# Binder mutations against a Photobacterium DUF2750 protein

The target is a DUF2750 domain-containing protein from Photobacterium.

Target sequence: MTKLTADIQANKDLFVTDTQETRIVWGLCNEEGDWLSVESSEFEESEVMPFWSTEADAKVQCEEEWAEFTPTEVPLDVFLEDWMITLSEDEVLVGLNWNSSLEGTETEATNVAKLYL

Starting binder sequence: SRREYRGSDGVLIIEDLDGSRETLRLLVEDLEGEEWAIARVLAVQGRVMTIEFEANGRRRTFRLSLQETRRYRPR

Co-folded model of the target and the binder:
Amino acid sequence: MTKLTADIQANKDLFVTDTQETRIVWGLCNEEGDWLSVESSEFEESEVMPFWSTEADAKVQCEEEWAEFTPTEVPLDVFLEDWMITLSEDEVLVGLNWNSSLEGTETEATNVAKLYL
Amino acid sequence: SRREYRGSDGVLIIEDLDGSRETLRLLVEDLEGEEWAIARVLAVQGRVMTIEFEANGRRRTFRLSLQETRRYRPR
Repeated sequence: MTKLTADIQANKDLFVTDTQETRIVWGLCNEEGDWLSVESSEFEESEVMPFWSTEADAKVQCEEEWAEFTPTEVPLDVFLEDWMITLSEDEVLVGLNWNSSLEGTETEATNVAKLYL
Repeated sequence: SRREYRGSDGVLIIEDLDGSRETLRLLVEDLEGEEWAIARVLAVQGRVMTIEFEANGRRRTFRLSLQETRRYRPR
């Protein structure tokens, strides 16, 4: 069951709540070890990597053009302490709990940990 | 920025607010070698385009992200 709606702020808040409980973040990775990202809609020549707080919400996206990707877990501490630094260095933005229409904000990786304060 | 999307006969036309126009040939081939062509754009909701494809009188709906798909390889 998807909990994600058109309320982007609520979806973002849910990301924090869910991951604080489960300690797991879900991205989309293929068999070659590549992680799904998309071209930024806000910044030319930038990428955005989306993540979801549940496997089910990530799995919704794994069809048709994205069928090669599989929900793949990242521990929350590794996500915040390692991935956010690495993505920031590569100038990759972060998407949090984009809904089934891929609606959501593009967040700077350096600002993600602040959501957990 | 807002964009208008139209599809017909295997061609997708994208027009920006400033009137600039991009034309793309949008065809897909399934695993059995059958070629499907965009017939029309059914909807654009959020950042997802819903497209109707056609092959030999059959039609299939397909979702595409409006943001070009990329792949990131961790270091």

Nothing here is measured in a laboratory: all structures and effects on binding are computed.

## The edge strand and its neighbors

Would the binder hold the target more firmly with E68P+R70G? Binder E68 and R70 pair backbone to backbone with target E39 and S37, and R70 forms salt bridges with target E39 and E47.

No, its predicted hold is far weaker, so the starting binder remains the parent, the design on which new mutations are made. No reliable bound pose emerges. Proline lacks a backbone NH and glycine cannot form salt bridges, so both strand pairing and charge attraction may suffer.

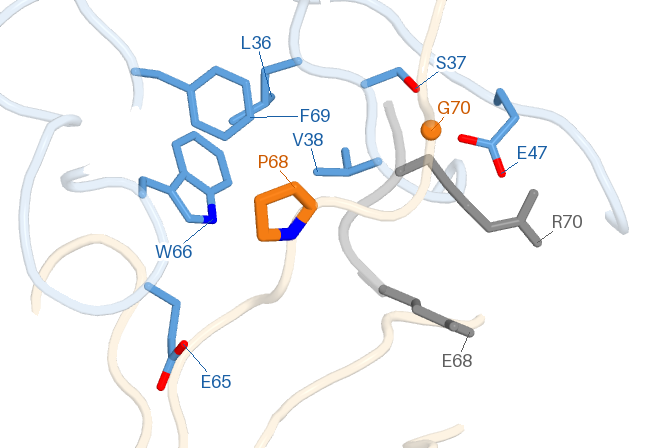
E68P+R70G near target S37, V38 and E47, with old side chains gray, new ones orange and target residues blue. Throughout, dashed lines are the polar contacts of just the one model drawn; the description keeps to bonds found in a majority of the models.

Does S65L+Y72K retain, exceed or fall short of the parent's binding? Binder S65 rests on target W66, while Y72 sits among target M49, L87 and V92 and hydrogen-bonds to D90.

It falls far short in the prediction and is dropped. The candidate cannot be placed with confidence. Lysine probably suits that largely nonpolar pocket poorly, though S65L may contribute.

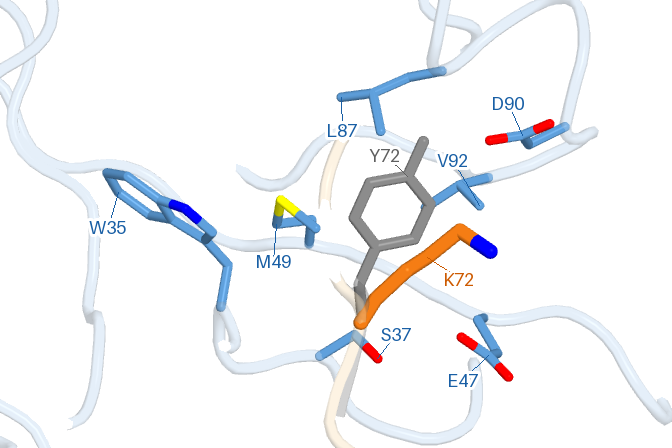
Y72K among target M49, L87, D90 and V92.

How does binding shift, if at all, with V48S+T69L+Y72L? Binder V48 touches target S101 and L102, T69 hydrogen-bonds to target W66, and Y72 occupies the pocket.

Predicted binding shifts sharply downward, and the parent stays. With no dependable pose the cause is uncertain, but serine offers less nonpolar surface, and neither leucine can make side-chain hydrogen bonds.

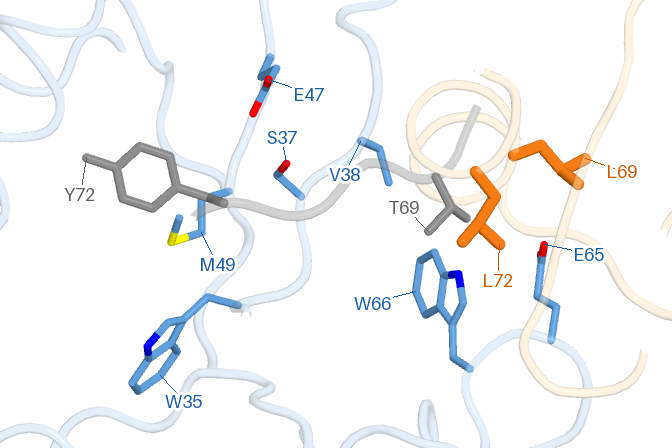
T69L+Y72L, laid onto the parent's pose, near target W35, M49 and W66.

Is it true that Y5V+Q67K would impair recognition of the target? Binder Y5 has no steady contact, while Q67 hydrogen-bonds to target E106 and the backbone of E39.

No, recognition is predicted to improve, and this candidate becomes the parent. V5 lies against target E65, which also gains a salt bridge from binder R3. K67 touches target E39 and S41 without glutamine's hydrogen bonds. The smaller valine may let the first strand settle closer, but neither mutation is tested alone.

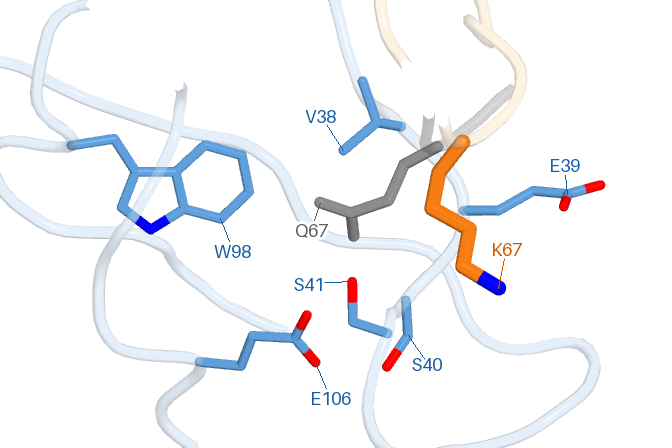
Q67K beside target E39, S41 and E106.

Is the binder worse than its parent after R3L+R71V? Binder R3 pairs with target E65, while R71 forms a salt bridge with target E68 and touches D34 and F69.

Yes, it is expected to bind far worse and is set aside. No convincing complex forms in the model, plausibly because two positive partners for an acidic surface vanish together.

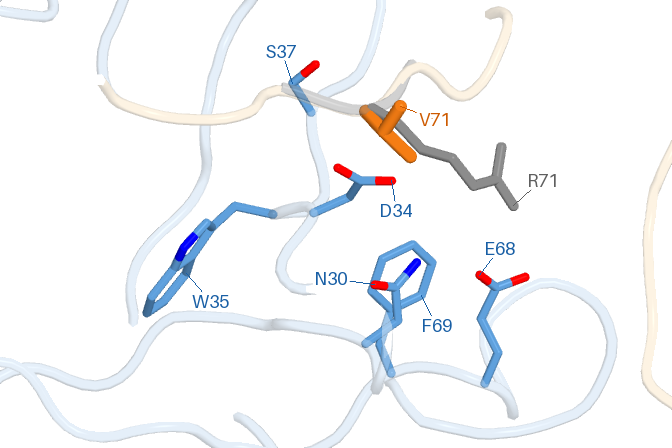
R71V near target D34, E68 and F69.

Does Q45S+S65H+Y72W leave affinity intact? Binder Q45 touches target S101, S65 hydrogen-bonds to target E65, and Y72 fills the pocket beside target D90.

No, computed affinity drops, and the parent is kept. S45 bonds to target E103, H65 reaches target W66 and L102, and W72 meets target W83 and T86 while leaving V92. Binder L64 loses touch with target E65. The new contacts do not explain the decline, though the larger rings may fit less comfortably.

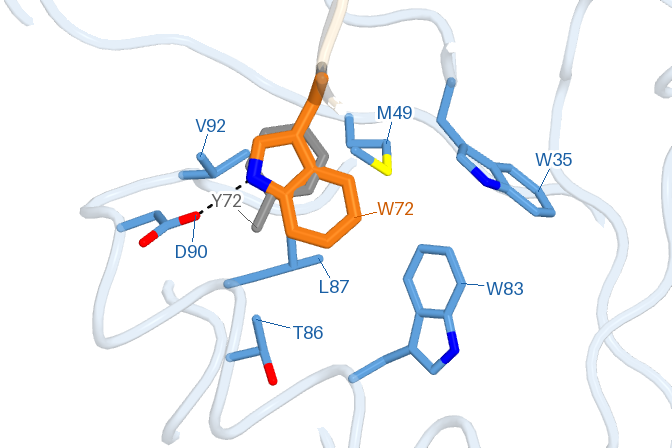
Y72W among target W35, M49, W83, T86, L87 and D90.

## Around the target loops at E64 and S101

With V48F+R63A, would the binder grip more firmly? Binder V48 rests on target S101 and L102. R63 forms a salt bridge with target E63 and hydrogen-bonds to E64 and S100.

No, the modelled grip is much weaker, and the candidate is discarded. Its placement is uncertain. Phenylalanine may crowd the target loop, while alanine gives up arginine's reach and charge.

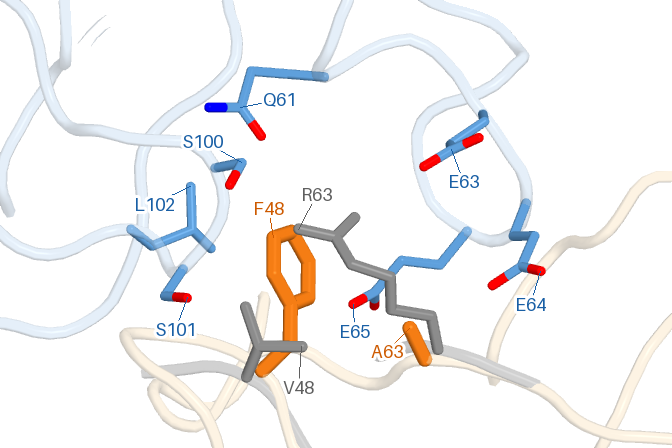
V48F+R63A, overlaid on the parent's pose, near target E63, S100, S101 and L102.

Does G7F+Q45R+K67Q match, beat or trail the parent? Binder G7 grazes target E64, Q45 touches target S101, and K67 lies against target E39 and S41.

It trails far behind in predicted binding and is not kept. There is no trustworthy pose, so contacts cannot show which mutation is responsible.

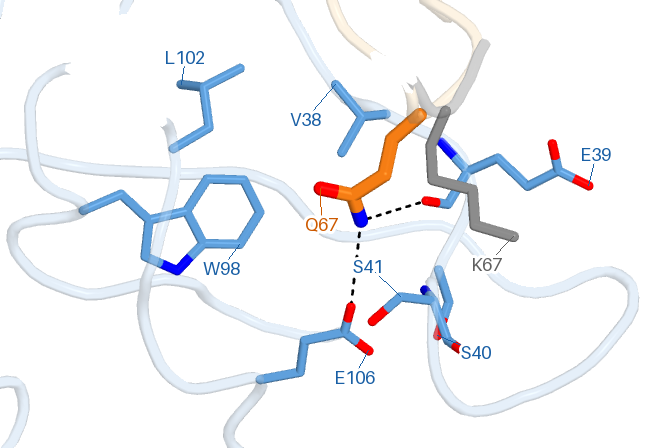
K67Q near target V38, E39, S41 and E106.

Which way, if any, does binding move with F62L+R71V? Binder F62 lies across target E64 and E65, and R71 contacts target D34, E68 and F69.

It moves downward in the prediction, leaving the parent in place. L62 keeps only target E64, and V71 only target D34. Reduced packing and the missing salt bridge are likely causes. Both candidates carrying R71V fare poorly, although neither isolates it.

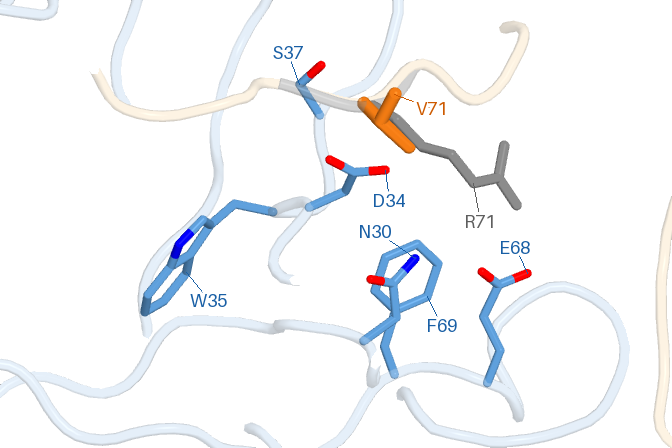
R71V beside target D34, W35, E68 and F69.

Would it be true to say that G7F+S8P impairs recognition? Binder G7 and S8 sit in a loop that only brushes target E64.

No, predicted recognition improves, making this the new parent. F7 and P8 both settle against target E64, P8 also reaches target A67, and binder R63 gains a hydrogen bond to target Q61. The aromatic ring may add packing surface while proline steadies the loop. The earlier loss with G7F evidently does not rule out phenylalanine here.

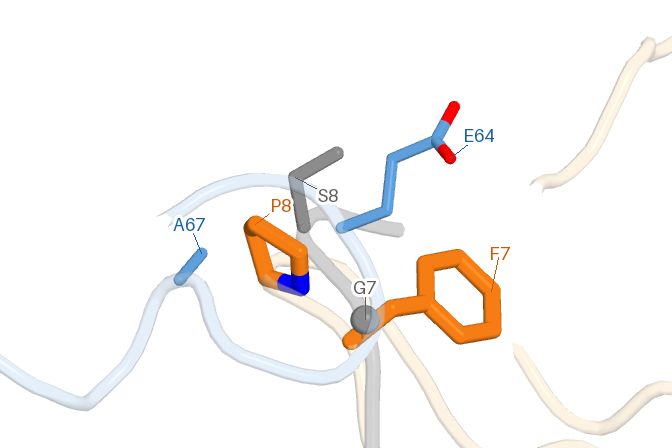
G7F+S8P beside target E64 and A67.

Does V48M+F62Y make a worse binder than the parent? Binder V48 contacts target S101 and L102, and F62 contacts target E64 and E65.

Yes, it is predicted to bind worse and is dropped. M48 keeps valine's partners, but Y62 loses target E65 and binder R63 loses its bond to target Q61. Although a few contacts appear elsewhere, the larger side chains may disturb a close fit.

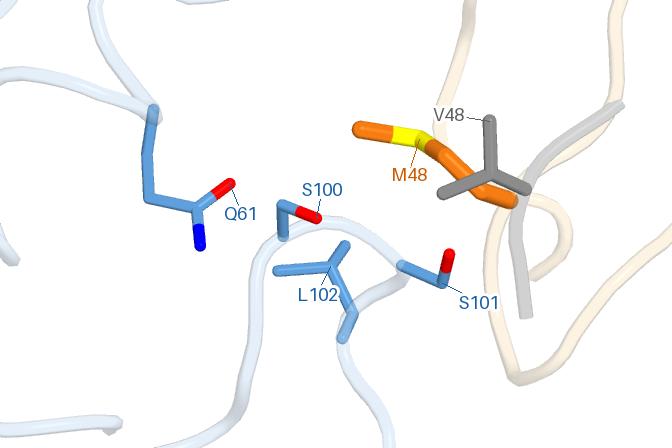
V48M near target S100, S101 and L102.

## The acidic surface flanking the strand

Is affinity preserved after T69I+R73E? Binder T69 hydrogen-bonds to target E65 and W66. R73 bonds to the backbone of target E32 and forms a salt bridge with D34.

No, predicted affinity falls, and the parent stands. I69 touches the same residues without hydrogen bonds, and E73 puts a negative charge near target D34. Both lost polar bonds and repulsion could contribute.

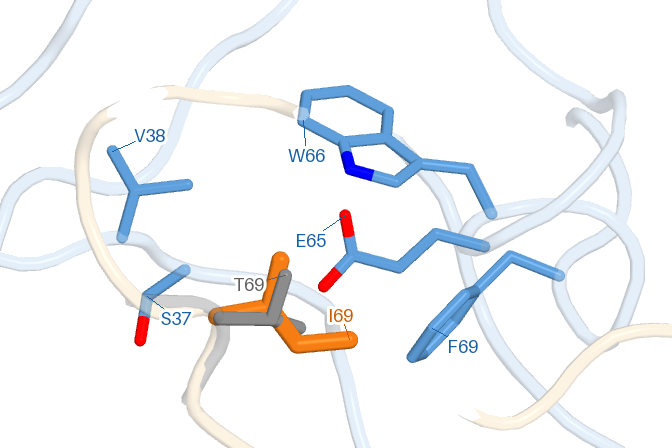
T69I beside target E65, W66 and F69.

Would G19P+Q45E+K67Q give a firmer hold? Binder G19 is a loop residue with no steady contact, Q45 now just skims target S101, and K67 touches target E39 and S41.

Yes, the computed hold is firmer, and this candidate becomes the parent. Q67 regains its hydrogen bonds to target E106 and the E39 backbone. P19 and E45 add no contacts, and binder R3 loses its salt bridge. The restored bonds may help, but improved candidates have now swapped position 67 in both directions, so the accompanying mutations may matter as much.

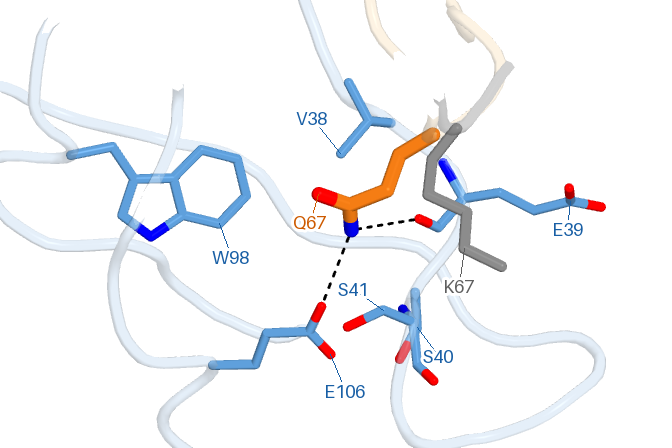
K67Q among target V38, E39, S41 and E106.

Does V5K+V48L equal, surpass or fall below the parent's binding? Binder V5 rests on target E65, and V48 on target S101 and L102.

Its predicted binding falls far below, so it is not carried forward. K5 gains a salt bridge to target E65, but binder F62 and T69 both lose contact with that residue. L48 keeps valine's partners. Lysine may disrupt the arrangement around target E65, or leucine may fit its site poorly.

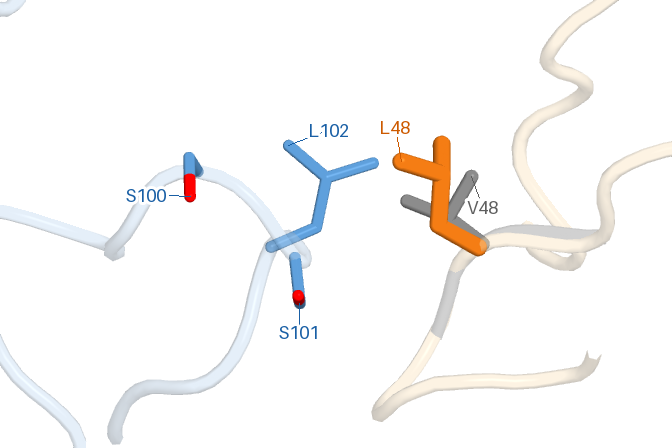
V48L next to target S100, S101 and L102.

What shift in binding, if any, follows F7D+E68H? Binder F7 lies against target E64. Binder E68 pairs with the backbone of target E39, bringing their like charges close.

Modelled binding shifts steeply downward, and the parent remains. D7 scarcely reaches target E64, while H68 keeps the backbone pairing and binder R3 regains its salt bridge. Trading a ring for an acid beside target E64 probably costs more than any relief of repulsion at position 68, though the effects are not separated.

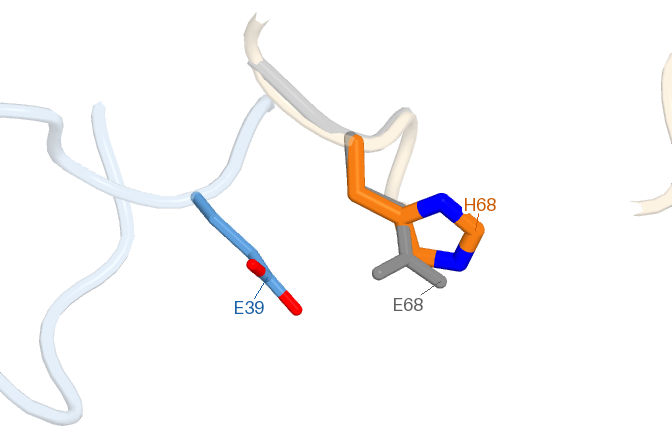
E68H beside target E39.

Is it true that G46N+R63K would weaken recognition? Binder G46 lightly touches target S101 and E103. R63 bonds through its backbone to target E64 and also hydrogen-bonds to the backbone of target S100.

Yes, recognition is predicted to weaken, and the parent is retained. N46 hydrogen-bonds to target S101 and E103, but K63 loses target S100 and binder T69 loses its bond to target E65. Lysine may lack arginine's bonding geometry, or the loop may need glycine's flexibility.

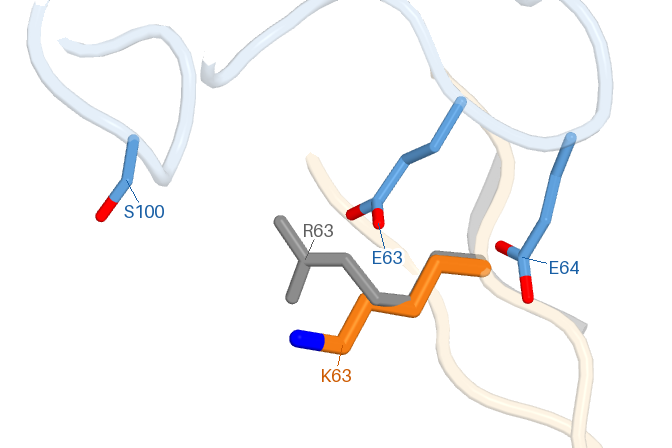
R63K near target E63, E64 and S100.

## The whole interface

The best design carries Y5V+G7F+S8P+G19P+Q45E, with Q67 as in the start, and is predicted to bind far better than the starting binder.

Final sequence: SRREVRFPDGVLIIEDLDPSRETLRLLVEDLEGEEWAIARVLAVEGRVMTIEFEANGRRRTFRLSLQETRRYRPR

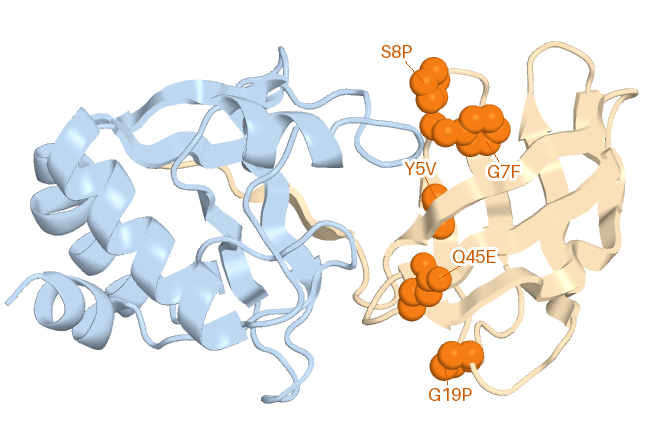
The final complex, with the target pale blue, the binder pale orange and side chains that differ from the start as orange spheres.

Because every candidate combines mutations, preferences at single positions are inferences. The predictions favor a binder whose positions 68, 70 and 72 pair with the backbone of target E39, S37 and W35. Along that stretch they favor arginines at 70, 71 and 73 facing target acids, tyrosine at 72 in the largely nonpolar pocket, and a small hydrogen-bonding threonine at 69. The best design also keeps polar S65 and Q67.

Against the target loop around E64, the predictions favor nonpolar packing from binder V5, F7, P8 and F62. At the loop around target S101, they favor compact V48 and the long hydrogen-bonding reach of R63. Every candidate that replaces binder V48 or Y72 is predicted to bind worse.

They disfavor proline and glycine in the paired stretch, a charge in the tyrosine pocket, removal of the arginines at 63, 70, 71 and 73, and new acids facing target D34 or E64. Added contacts appear to be a poor bargain when they displace existing ones, especially around target E65.